# Fitting an antibody to a DUF1488 domain

The site on this DUF1488 domain-containing protein from Burkholderiales poses a mixed chemical problem. Its strands and loops place aromatic and aliphatic side chains beside charges of both signs, so a binder has to cover greasy surface without leaving polar groups stranded. All structures and outcomes here are computed, so statements about binding are predictions rather than measurements.

Target sequence: MEISFPNLVMPKVTAMGTISFQTLVDGEYIWCEISCEALRDHFGAHSMDGNDLLYSFHMSKEEILQTARNYLELNGGRPVLLMAVNFK

Starting antibody Fv: VH: QVQLKESGPGLVAPSQSLSITCTVSGFSLTDYTVHWVRQPPGKGLEWLGVIDAFGRIEYNSALMSRLSINRDNSKSQVFLKLNSLQTDDTAIYYCAREDHAIGFYPDYWGQGTLVTVSA VL: DIQMTQSPASLSASVGETVTITCRASENIDIWLAWYQHKQGKSPQLLVYNANNLAEGVPSRFSGSGSGTQFSLKINSLQPEDFGSYYCQHVWTSPYTFGGGTKLEIK

Co-folded model of the target and the binder:
């Protein structure tokens, strides 16, 4: 399974209070998300403010994307929602 | 091929409920966000709500007390229910899917179904 | 909720003319705006997303511009098939409201 995270579309704060990011799996686009709880509990976000959430995502992008990659491998390349429980 | 098709009751009386089924093909509802939009005759488009790939739902705040969205993934169907109908709920109702290369915007639309609320 | 104010509400133009339609958001929506074409009896069609990206299959005579609160759709060299209604929509925060629409009519 070939997985990448293209820079073509910027991460977006969703109406559901998550950060959504574009993913490419074997040549097909999908969208994965990380919860605000995960960003606050594990990646230093201080509030529900969208700019704070985006900053935290950016600063911890490598670990977040690696965790997303792991779950994409397990679920066969379908959209992933990362929750606080998905991180140590 | 990606297709969406709305099926509704056509004519409904005031104070009753409207139910519309969006039947999709060419994709799984667990992978894509589906939007509901309506257009009253002679008026503009009105966004009604969404159900996303994870089954989370957002509603238009003006309608949320009367509106519900659900889905049956095994039947490839999304459902819209609107309660306590008034004549100004007469509209063409659409379902639409996002495109993953773009995200967030309704891009693949059904044909729409006209629902008339009249005594 | 974010209100989308679209102008003009109606516009008459001839084939070959260039027209511009504007959309104002009541709050900063960054680039999270789309333009749709809606012809009577048909489904809406996405023309522009993220303020200035042309959707697949849309003729290059269409273009979008703007960010923040001010956005425009420009149609160069109008064709007979371009007459109809046009809507902006934001997807910044729920609800994802549409503008009031612009009806583009043949002069």
């Amino acid at each position: 399974m070939e997985i990448s995270f293209p820079n073509l579309v910027m991460p977006k704060v969703t109406a559901m209070g998550t950060i959504s990011f574009q993913t490419l799996v074997d040549g097909e686009y999908i969208w994965c998300e990380i919860s605000c709880e995960a960003l606050r509990d594990h990646f230093g976000a201080h509030s529900m403010d969208g700019n704070d959430l985006l900053y935290s995502f950016h600063m911890s992008k490598e670990e977040i994307l690696q965790t997303a990659r792991n779950y994409l491998e397990l679920n066969g390349g379908r959209p992933v929602l990362l929750m606080a429980v998905n991180f140590k | 091929q990606v297709q969406l098709k709305e099926s509704g009751p056509g004519l409904v009386a005031p104070s009753q409920s409207l139910s519309i089924t969006c039947t999709v093909s060419g994709f799984s509802l667990t992978d894509y966000t589906v939007h509901w939009v309506r257009q009253p005759p002679g008026k503009g488009l009105e966004w009604l709500g969404v159900i996303d790939a994870f089954g989370r739902i957002e509603y238009n705040s003006a309608l949320m007390s009367r509106l519900s969205i659900n889905r049956d993934n095994s039947k490839s169907q999304v459902f819209l229910k609107l309660n306590s109908l008034q004549t100004d709920d007469t509209a063409i109702y659409y379902c639409a899917r996002e495109d993953h290369a773009i995200g967030f915007y309704p891009d693949y639309w059904g044909q729409g179904t006209l629902v008339t609320v009249s005594a | 909720d974010i209100q989308m104010t679209q102008s003009p509400a109606s516009l008459s133009a001839s084939v070959g003319e260039t027209v511009t339609i504007t959309c104002r958001a009541s709050e900063n929506i960054d680039i999270w705006l789309a333009w749709y074409q809606h012809k009577q009896g048909k489904s809406p069609q996405l023309l522009v997303y993220n303020a200035n990206n042309l959707a697949e299959g849309v003729p290059s005579r269409f273009s979008g511009s703007g960010s923040g609160t001010q956005f425009s759709l420009k149609i160069n060299s109008l064709q007979p098939e371009d007459f109809g209604s046009y809507y902006c929509q934001h997807v910044w925060t729920s609800p994802y409201t549409f503008g009031g629409g612009t009806k583009l009519e043949i002069k």

Residues are numbered sequentially along each chain. Antibody residues are labelled heavy or light, and all others belong to the target. Each design is made from and compared with the template, the best design so far, initially the starting Fv.

## 1. Heavy Thr30 to Ile and Phe54 to Ser

Heavy Thr30 to Ile with heavy Phe54 to Ser comes out far behind in the prediction. In the template, the threonine hydrogen-bonds to Arg78, and the phenylalanine covers Glu33, Pro79, Val80 and Leu81. No reliable pose emerges for this design. Isoleucine lacks the hydroxyl and serine covers little surface, so either could be responsible.

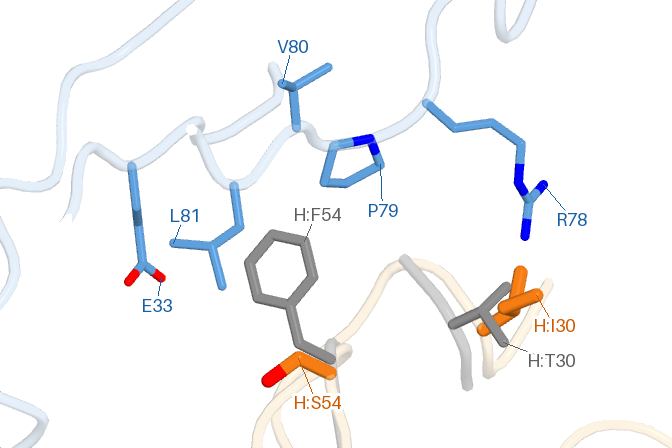
Heavy Thr30 to Ile and Phe54 to Ser, overlaid on the template's pose near Arg78, Pro79 and Leu81, with old side chains gray, new ones orange and target residues blue. In every panel, a dashed line is a polar contact in that particular model; the description keeps to bonds found in a majority of the models.

## 2. Heavy Arg56 to Tyr and Ala101 to Phe

With heavy Arg56 to Tyr and heavy Ala101 to Phe, computed binding drops sharply. The arginine lies against Met16 and forms a salt bridge with Glu33, which tyrosine cannot reproduce. The alanine touches Tyr29 and bonds to Gln22 through its backbone, where a ring might be awkward. The new pose is too uncertain to show either effect.

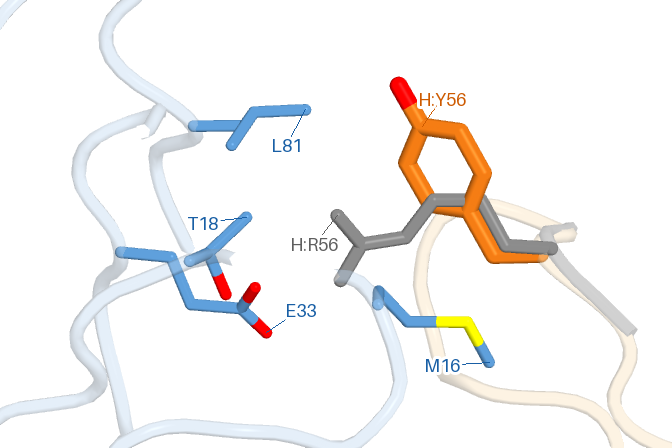
Heavy Arg56 to Tyr, overlaid on the template's pose beside Met16 and Glu33.

## 3. Light Asn53 to Ser

Light Asn53 to Ser leaves the prediction essentially level. Neither side chain makes lasting contact with the target, consistent with a position outside the interface. The template keeps asparagine.

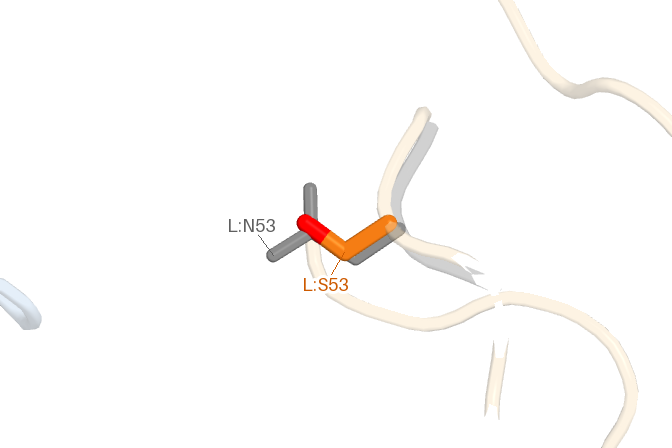
Light Asn53 to Ser, with no target residue near enough to draw.

## 4. Heavy Phe54 to Met and Phe104 to Ile

When heavy Phe54 becomes Met and heavy Phe104 becomes Ile, the modelled interface deteriorates badly. The first ring covers the Pro79 to Leu81 stretch, while the second meets Lys12, Ser20 and Trp31. Both replacements stay hydrophobic, yet no dependable pose results, suggesting that greasiness alone is insufficient at one or both positions.

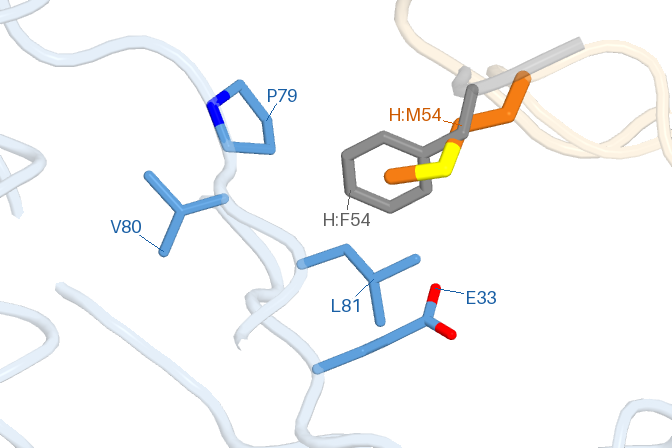
Heavy Phe54 to Met beside Glu33, Pro79, Val80 and Leu81.

## 5. Heavy Arg56 to Tyr and light Trp32 to Glu

Pairing heavy Arg56 to Tyr with light Trp32 to Glu sends computed binding far down. Glutamate could in principle attract Lys12, but it gives up the indole that rests against that lysine, and the bridge to Glu33 is again forfeited. The model cannot place the antibody with confidence, and the cost cannot be divided between the replacements.

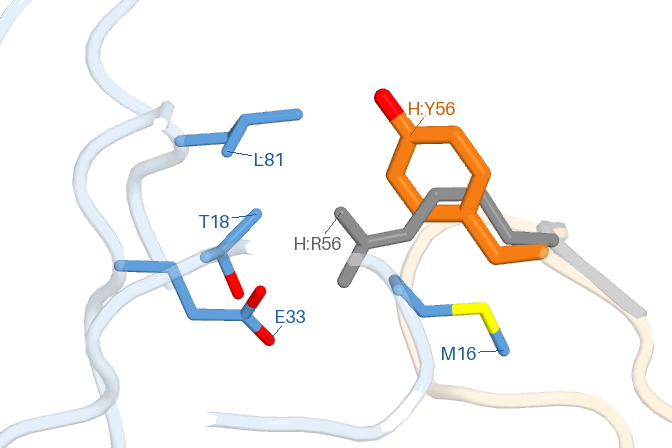
Heavy Arg56 to Tyr, superimposed on the template's pose near Met16, Thr18 and Glu33.

## 6. Heavy Ile57 to Leu and Gly103 to Met

The design with heavy Ile57 to Leu and heavy Gly103 to Met falls far behind in the prediction. The original residues only graze Met16 and Trp31, respectively, so lost contacts explain little. The pose becomes uncertain, perhaps because the glycine's loop needs its small size or backbone freedom.

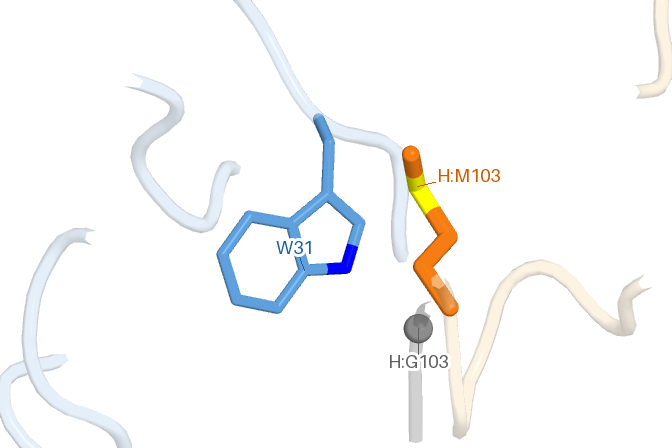
Heavy Gly103 to Met beside Trp31.

## 7. Heavy Ser28 to Ala and Gly103 to Tyr

Heavy Ser28 to Ala plus heavy Gly103 to Tyr lowers computed binding steeply. The serine only brushes Arg78, and the design yields no trustworthy pose. A second setback involving a large side chain near Trp31 casts suspicion on replacing the glycine, though neither design isolates it.

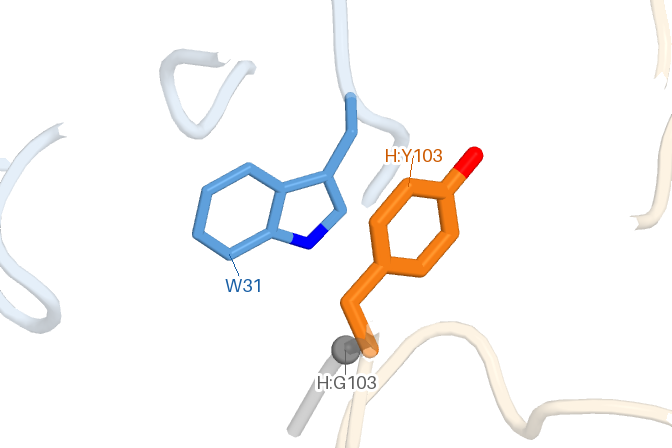
Heavy Gly103 to Tyr next to Trp31.

## 8. Heavy Phe104 to Asp

With heavy Phe104 to Asp alone, the modelled interface improves greatly. Aspartate gives up the ring's contacts with Ser20 and Trp31 but stays against Lys12 and forms a salt bridge with it. Answering that positive charge plausibly outweighs the lost packing.

Elsewhere, heavy Asp52 gains contact with Met16, and heavy Arg56 with Leu81. Light Trp92 trades its backbone hydrogen bond to Lys12 for packing against Val13. This design becomes the template.

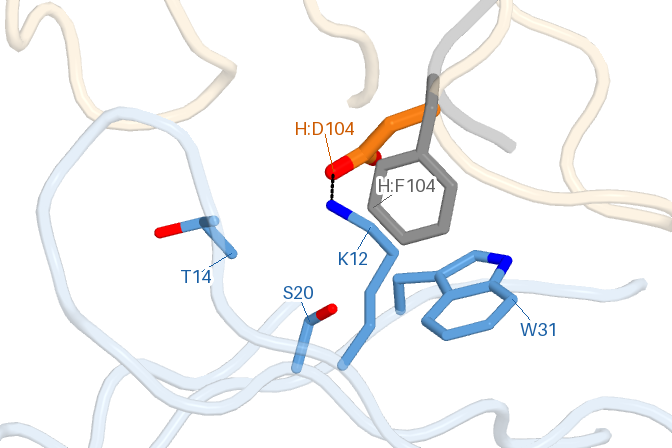
Heavy Phe104 to Asp among Lys12, Thr14, Ser20 and Trp31.

## 9. Heavy Asp31 to Leu and Phe54 to Lys

Heavy Asp31 to Leu with heavy Phe54 to Lys takes computed binding down a long way. Leucine loses the salt bridge to Arg78, and heavy Thr30's hydrogen bond to that arginine also disappears. Lysine only skims Glu33, Pro79 and Leu81, forming no bridge to make up for the missing ring. The hold on this target loop appears to loosen at both positions.

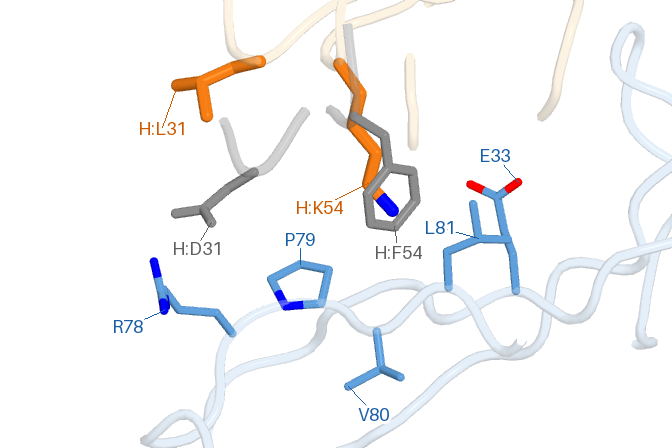
Heavy Asp31 to Leu and Phe54 to Lys near Glu33, Arg78, Pro79 and Leu81.

## 10. Heavy Ala53 to Leu and Phe54 to Tyr

Combining heavy Ala53 to Leu and heavy Phe54 to Tyr comes out ahead in the prediction. Leucine reaches Pro79, where alanine makes no steady contact. Tyrosine packs against fewer residues than phenylalanine but stays on Leu81 and hydrogen-bonds to its backbone. The pair seems to suit a loop offering both nonpolar surface and exposed peptide groups, though neither replacement can take sole credit.

Heavy Thr30 now bonds to Arg78 through its backbone, while heavy Arg56 leaves Leu81 and heavy His100 leaves Ile30. Both replacements enter the template.

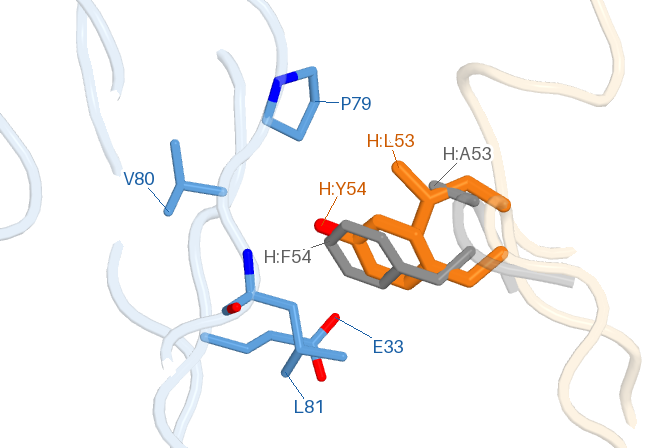
Heavy Ala53 to Leu and Phe54 to Tyr beside Pro79, Val80 and Leu81.

## 11. Heavy Arg56 to Ile and Gly103 to Met

After heavy Arg56 to Ile and heavy Gly103 to Met, the modelled interface deteriorates severely. Isoleucine cannot pair with Glu33, and methionine again adds bulk near Trp31. Either is a plausible cause, and the pose is too unsettled to distinguish them.

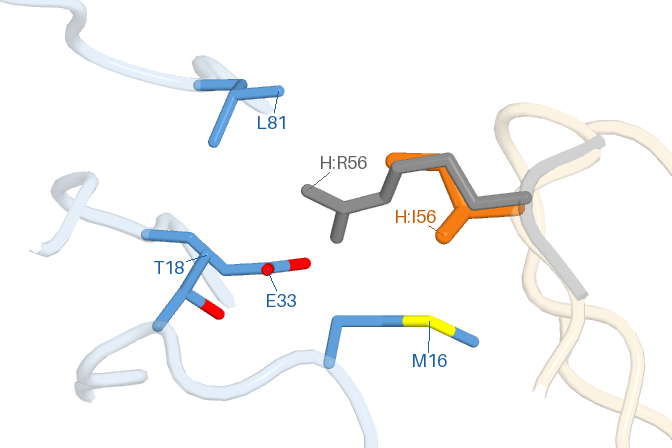
Heavy Arg56 to Ile, overlaid on the template's pose near Met16 and Glu33.

## 12. Heavy His100 to Trp and light Trp32 to Tyr

Heavy His100 to Trp together with light Trp32 to Tyr finishes far behind in the prediction. The histidine residue hydrogen-bonds with Gln22, Tyr29 and Trp31. Of these bonds, tryptophan keeps only a backbone link to Trp31, and it packs against Ile30, Arg78 and Pro79.

The light-chain tyrosine stays on Lys12, leaves Pro11, reaches Val9 and Trp31, and bonds to the Met10 backbone. Heavy Thr30 and Leu53 lose their target contacts. The new packing apparently fails to repay the disrupted network.

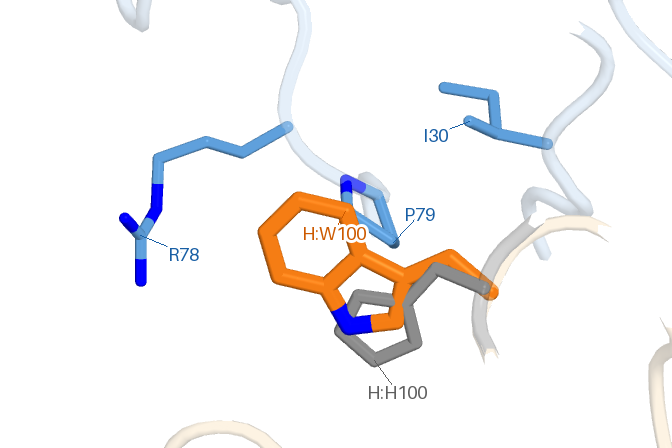
Heavy His100 to Trp near Ile30, Arg78 and Pro79, with the template antibody overlaid on the new pose.

## 13. Heavy Ile57 to Leu and light Tyr96 to Ser

Computed binding goes down heavily with heavy Ile57 to Leu and light Tyr96 to Ser. The tyrosine rests on Ala15 and hydrogen-bonds to its backbone, and serine is probably too short to do both. No credible pose is found. The leucine also appears in design 6, so it cannot be assumed harmless.

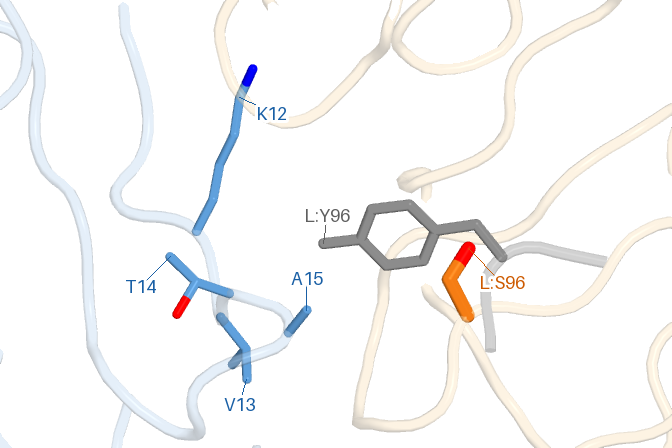
Light Tyr96 to Ser near Lys12, Val13, Thr14 and Ala15.

## 14. Heavy Glu58 to Ala and light Thr93 to Gly

With heavy Glu58 to Ala and light Thr93 to Gly, computed binding goes up. Alanine keeps the contacts with Ala15 and Met16 while removing a charge from beside these nonpolar residues. Glycine forms a backbone-to-backbone hydrogen bond with Val13, where threonine has no steady contact, perhaps because the loop can now approach more closely. Either or both may contribute.

Heavy His100 regains Ile30, while light Trp32 leaves Pro11 and light Trp92 leaves Gly50. The template takes both replacements.

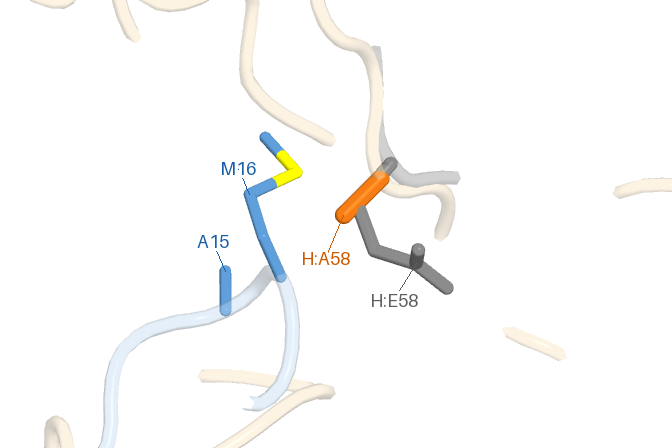
Heavy Glu58 to Ala beside Ala15 and Met16.

## 15. Heavy Leu53 to Ala and Ala101 to Arg

Heavy Leu53 to Ala with heavy Ala101 to Arg comes out behind in the prediction. Arginine keeps alanine's contacts with Gln22 and Tyr29 but adds none. Shortening the leucine loses Pro79, and heavy His100 slips off Ile30, although light Trp92 regains Gly50. The lost packing is a reasonable explanation, but the added charge could also matter.

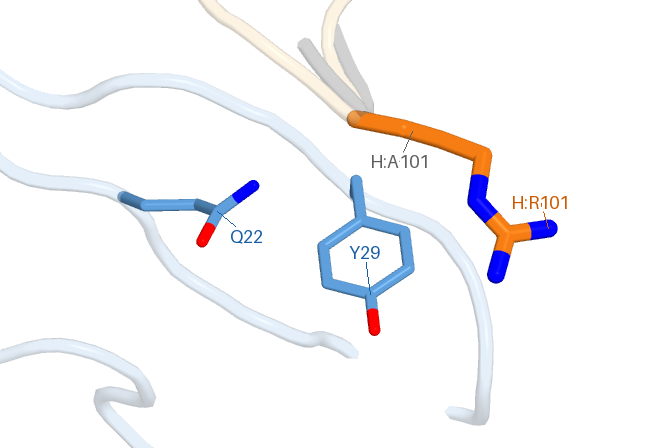
Heavy Ala101 to Arg beside Gln22 and Tyr29.

## 16. Heavy Arg56 to Met and Ala58 to Met

When heavy Arg56 and heavy Ala58 both become Met, the modelled interface deteriorates drastically. Methionine might suit neighbouring Met16, but it cannot form the salt bridge to Glu33, and the second replacement may crowd Ala15. Without a reliable pose, both explanations remain tentative.

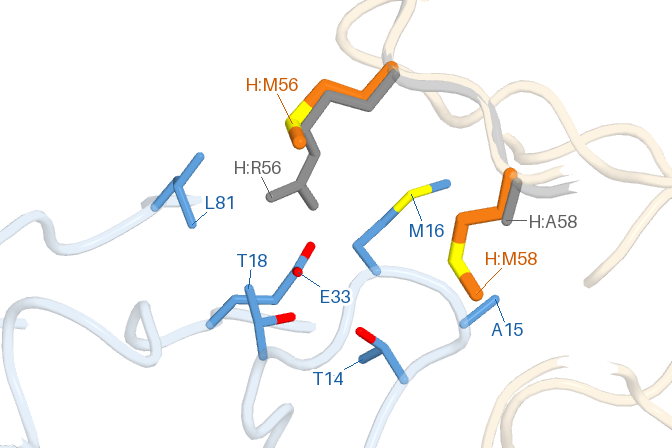
Heavy Arg56 to Met and Ala58 to Met, overlaid on the template's pose near Ala15, Met16 and Glu33.

## The resulting antibody

Design 14 is the best overall, with a confidently modelled interface and computed binding far above the start. It carries heavy Ala53 to Leu, Phe54 to Tyr, Glu58 to Ala and Phe104 to Asp, plus light Thr93 to Gly.

Final sequence: VH: QVQLKESGPGLVAPSQSLSITCTVSGFSLTDYTVHWVRQPPGKGLEWLGVIDLYGRIAYNSALMSRLSINRDNSKSQVFLKLNSLQTDDTAIYYCAREDHAIGDYPDYWGQGTLVTVSA VL: DIQMTQSPASLSASVGETVTITCRASENIDIWLAWYQHKQGKSPQLLVYNANNLAEGVPSRFSGSGSGTQFSLKINSLQPEDFGSYYCQHVWGSPYTFGGGTKLEIK

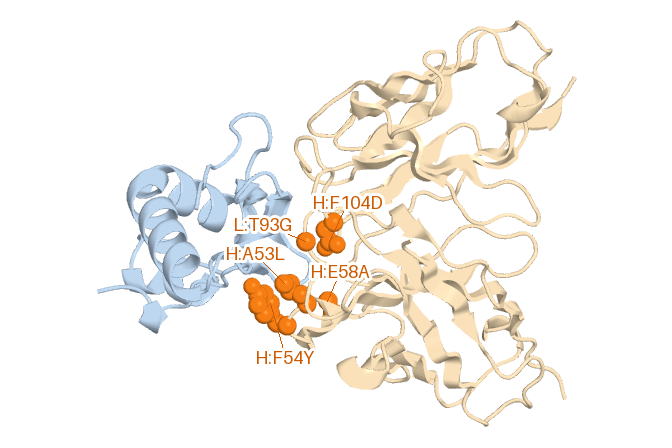
The whole final complex, with the target pale blue, the antibody pale orange and side chains that differ from the start as orange spheres.

## What this target wants

The predictions favor opposite charges facing the target's charged residues: heavy Asp31 for Arg78, heavy Arg56 for Glu33 and heavy Asp104 near Lys12. Asp104 is the only gain traced to a single replacement, although its salt bridge is not among the final model's steady contacts.

Along Pro79 to Leu81, they favor aliphatic heavy Leu53 beside heavy Tyr54, whose ring packs while its hydroxyl can bond to the target backbone. Heavy His100 and Ala101 supply hydrogen bonds and packing around Gln22, Tyr29 and Trp31. From Met10 to Met16, the preferred arrangement combines aromatic light Trp32, Trp92 and Tyr96 with small heavy Ala58 and light Gly93.

The predictions argue against removing the charge at heavy 56, losing the ring at heavy 54 or light 96, and adding bulk at heavy 100, 101 or 103. These warnings all come from paired replacements, so each is provisional for any single position.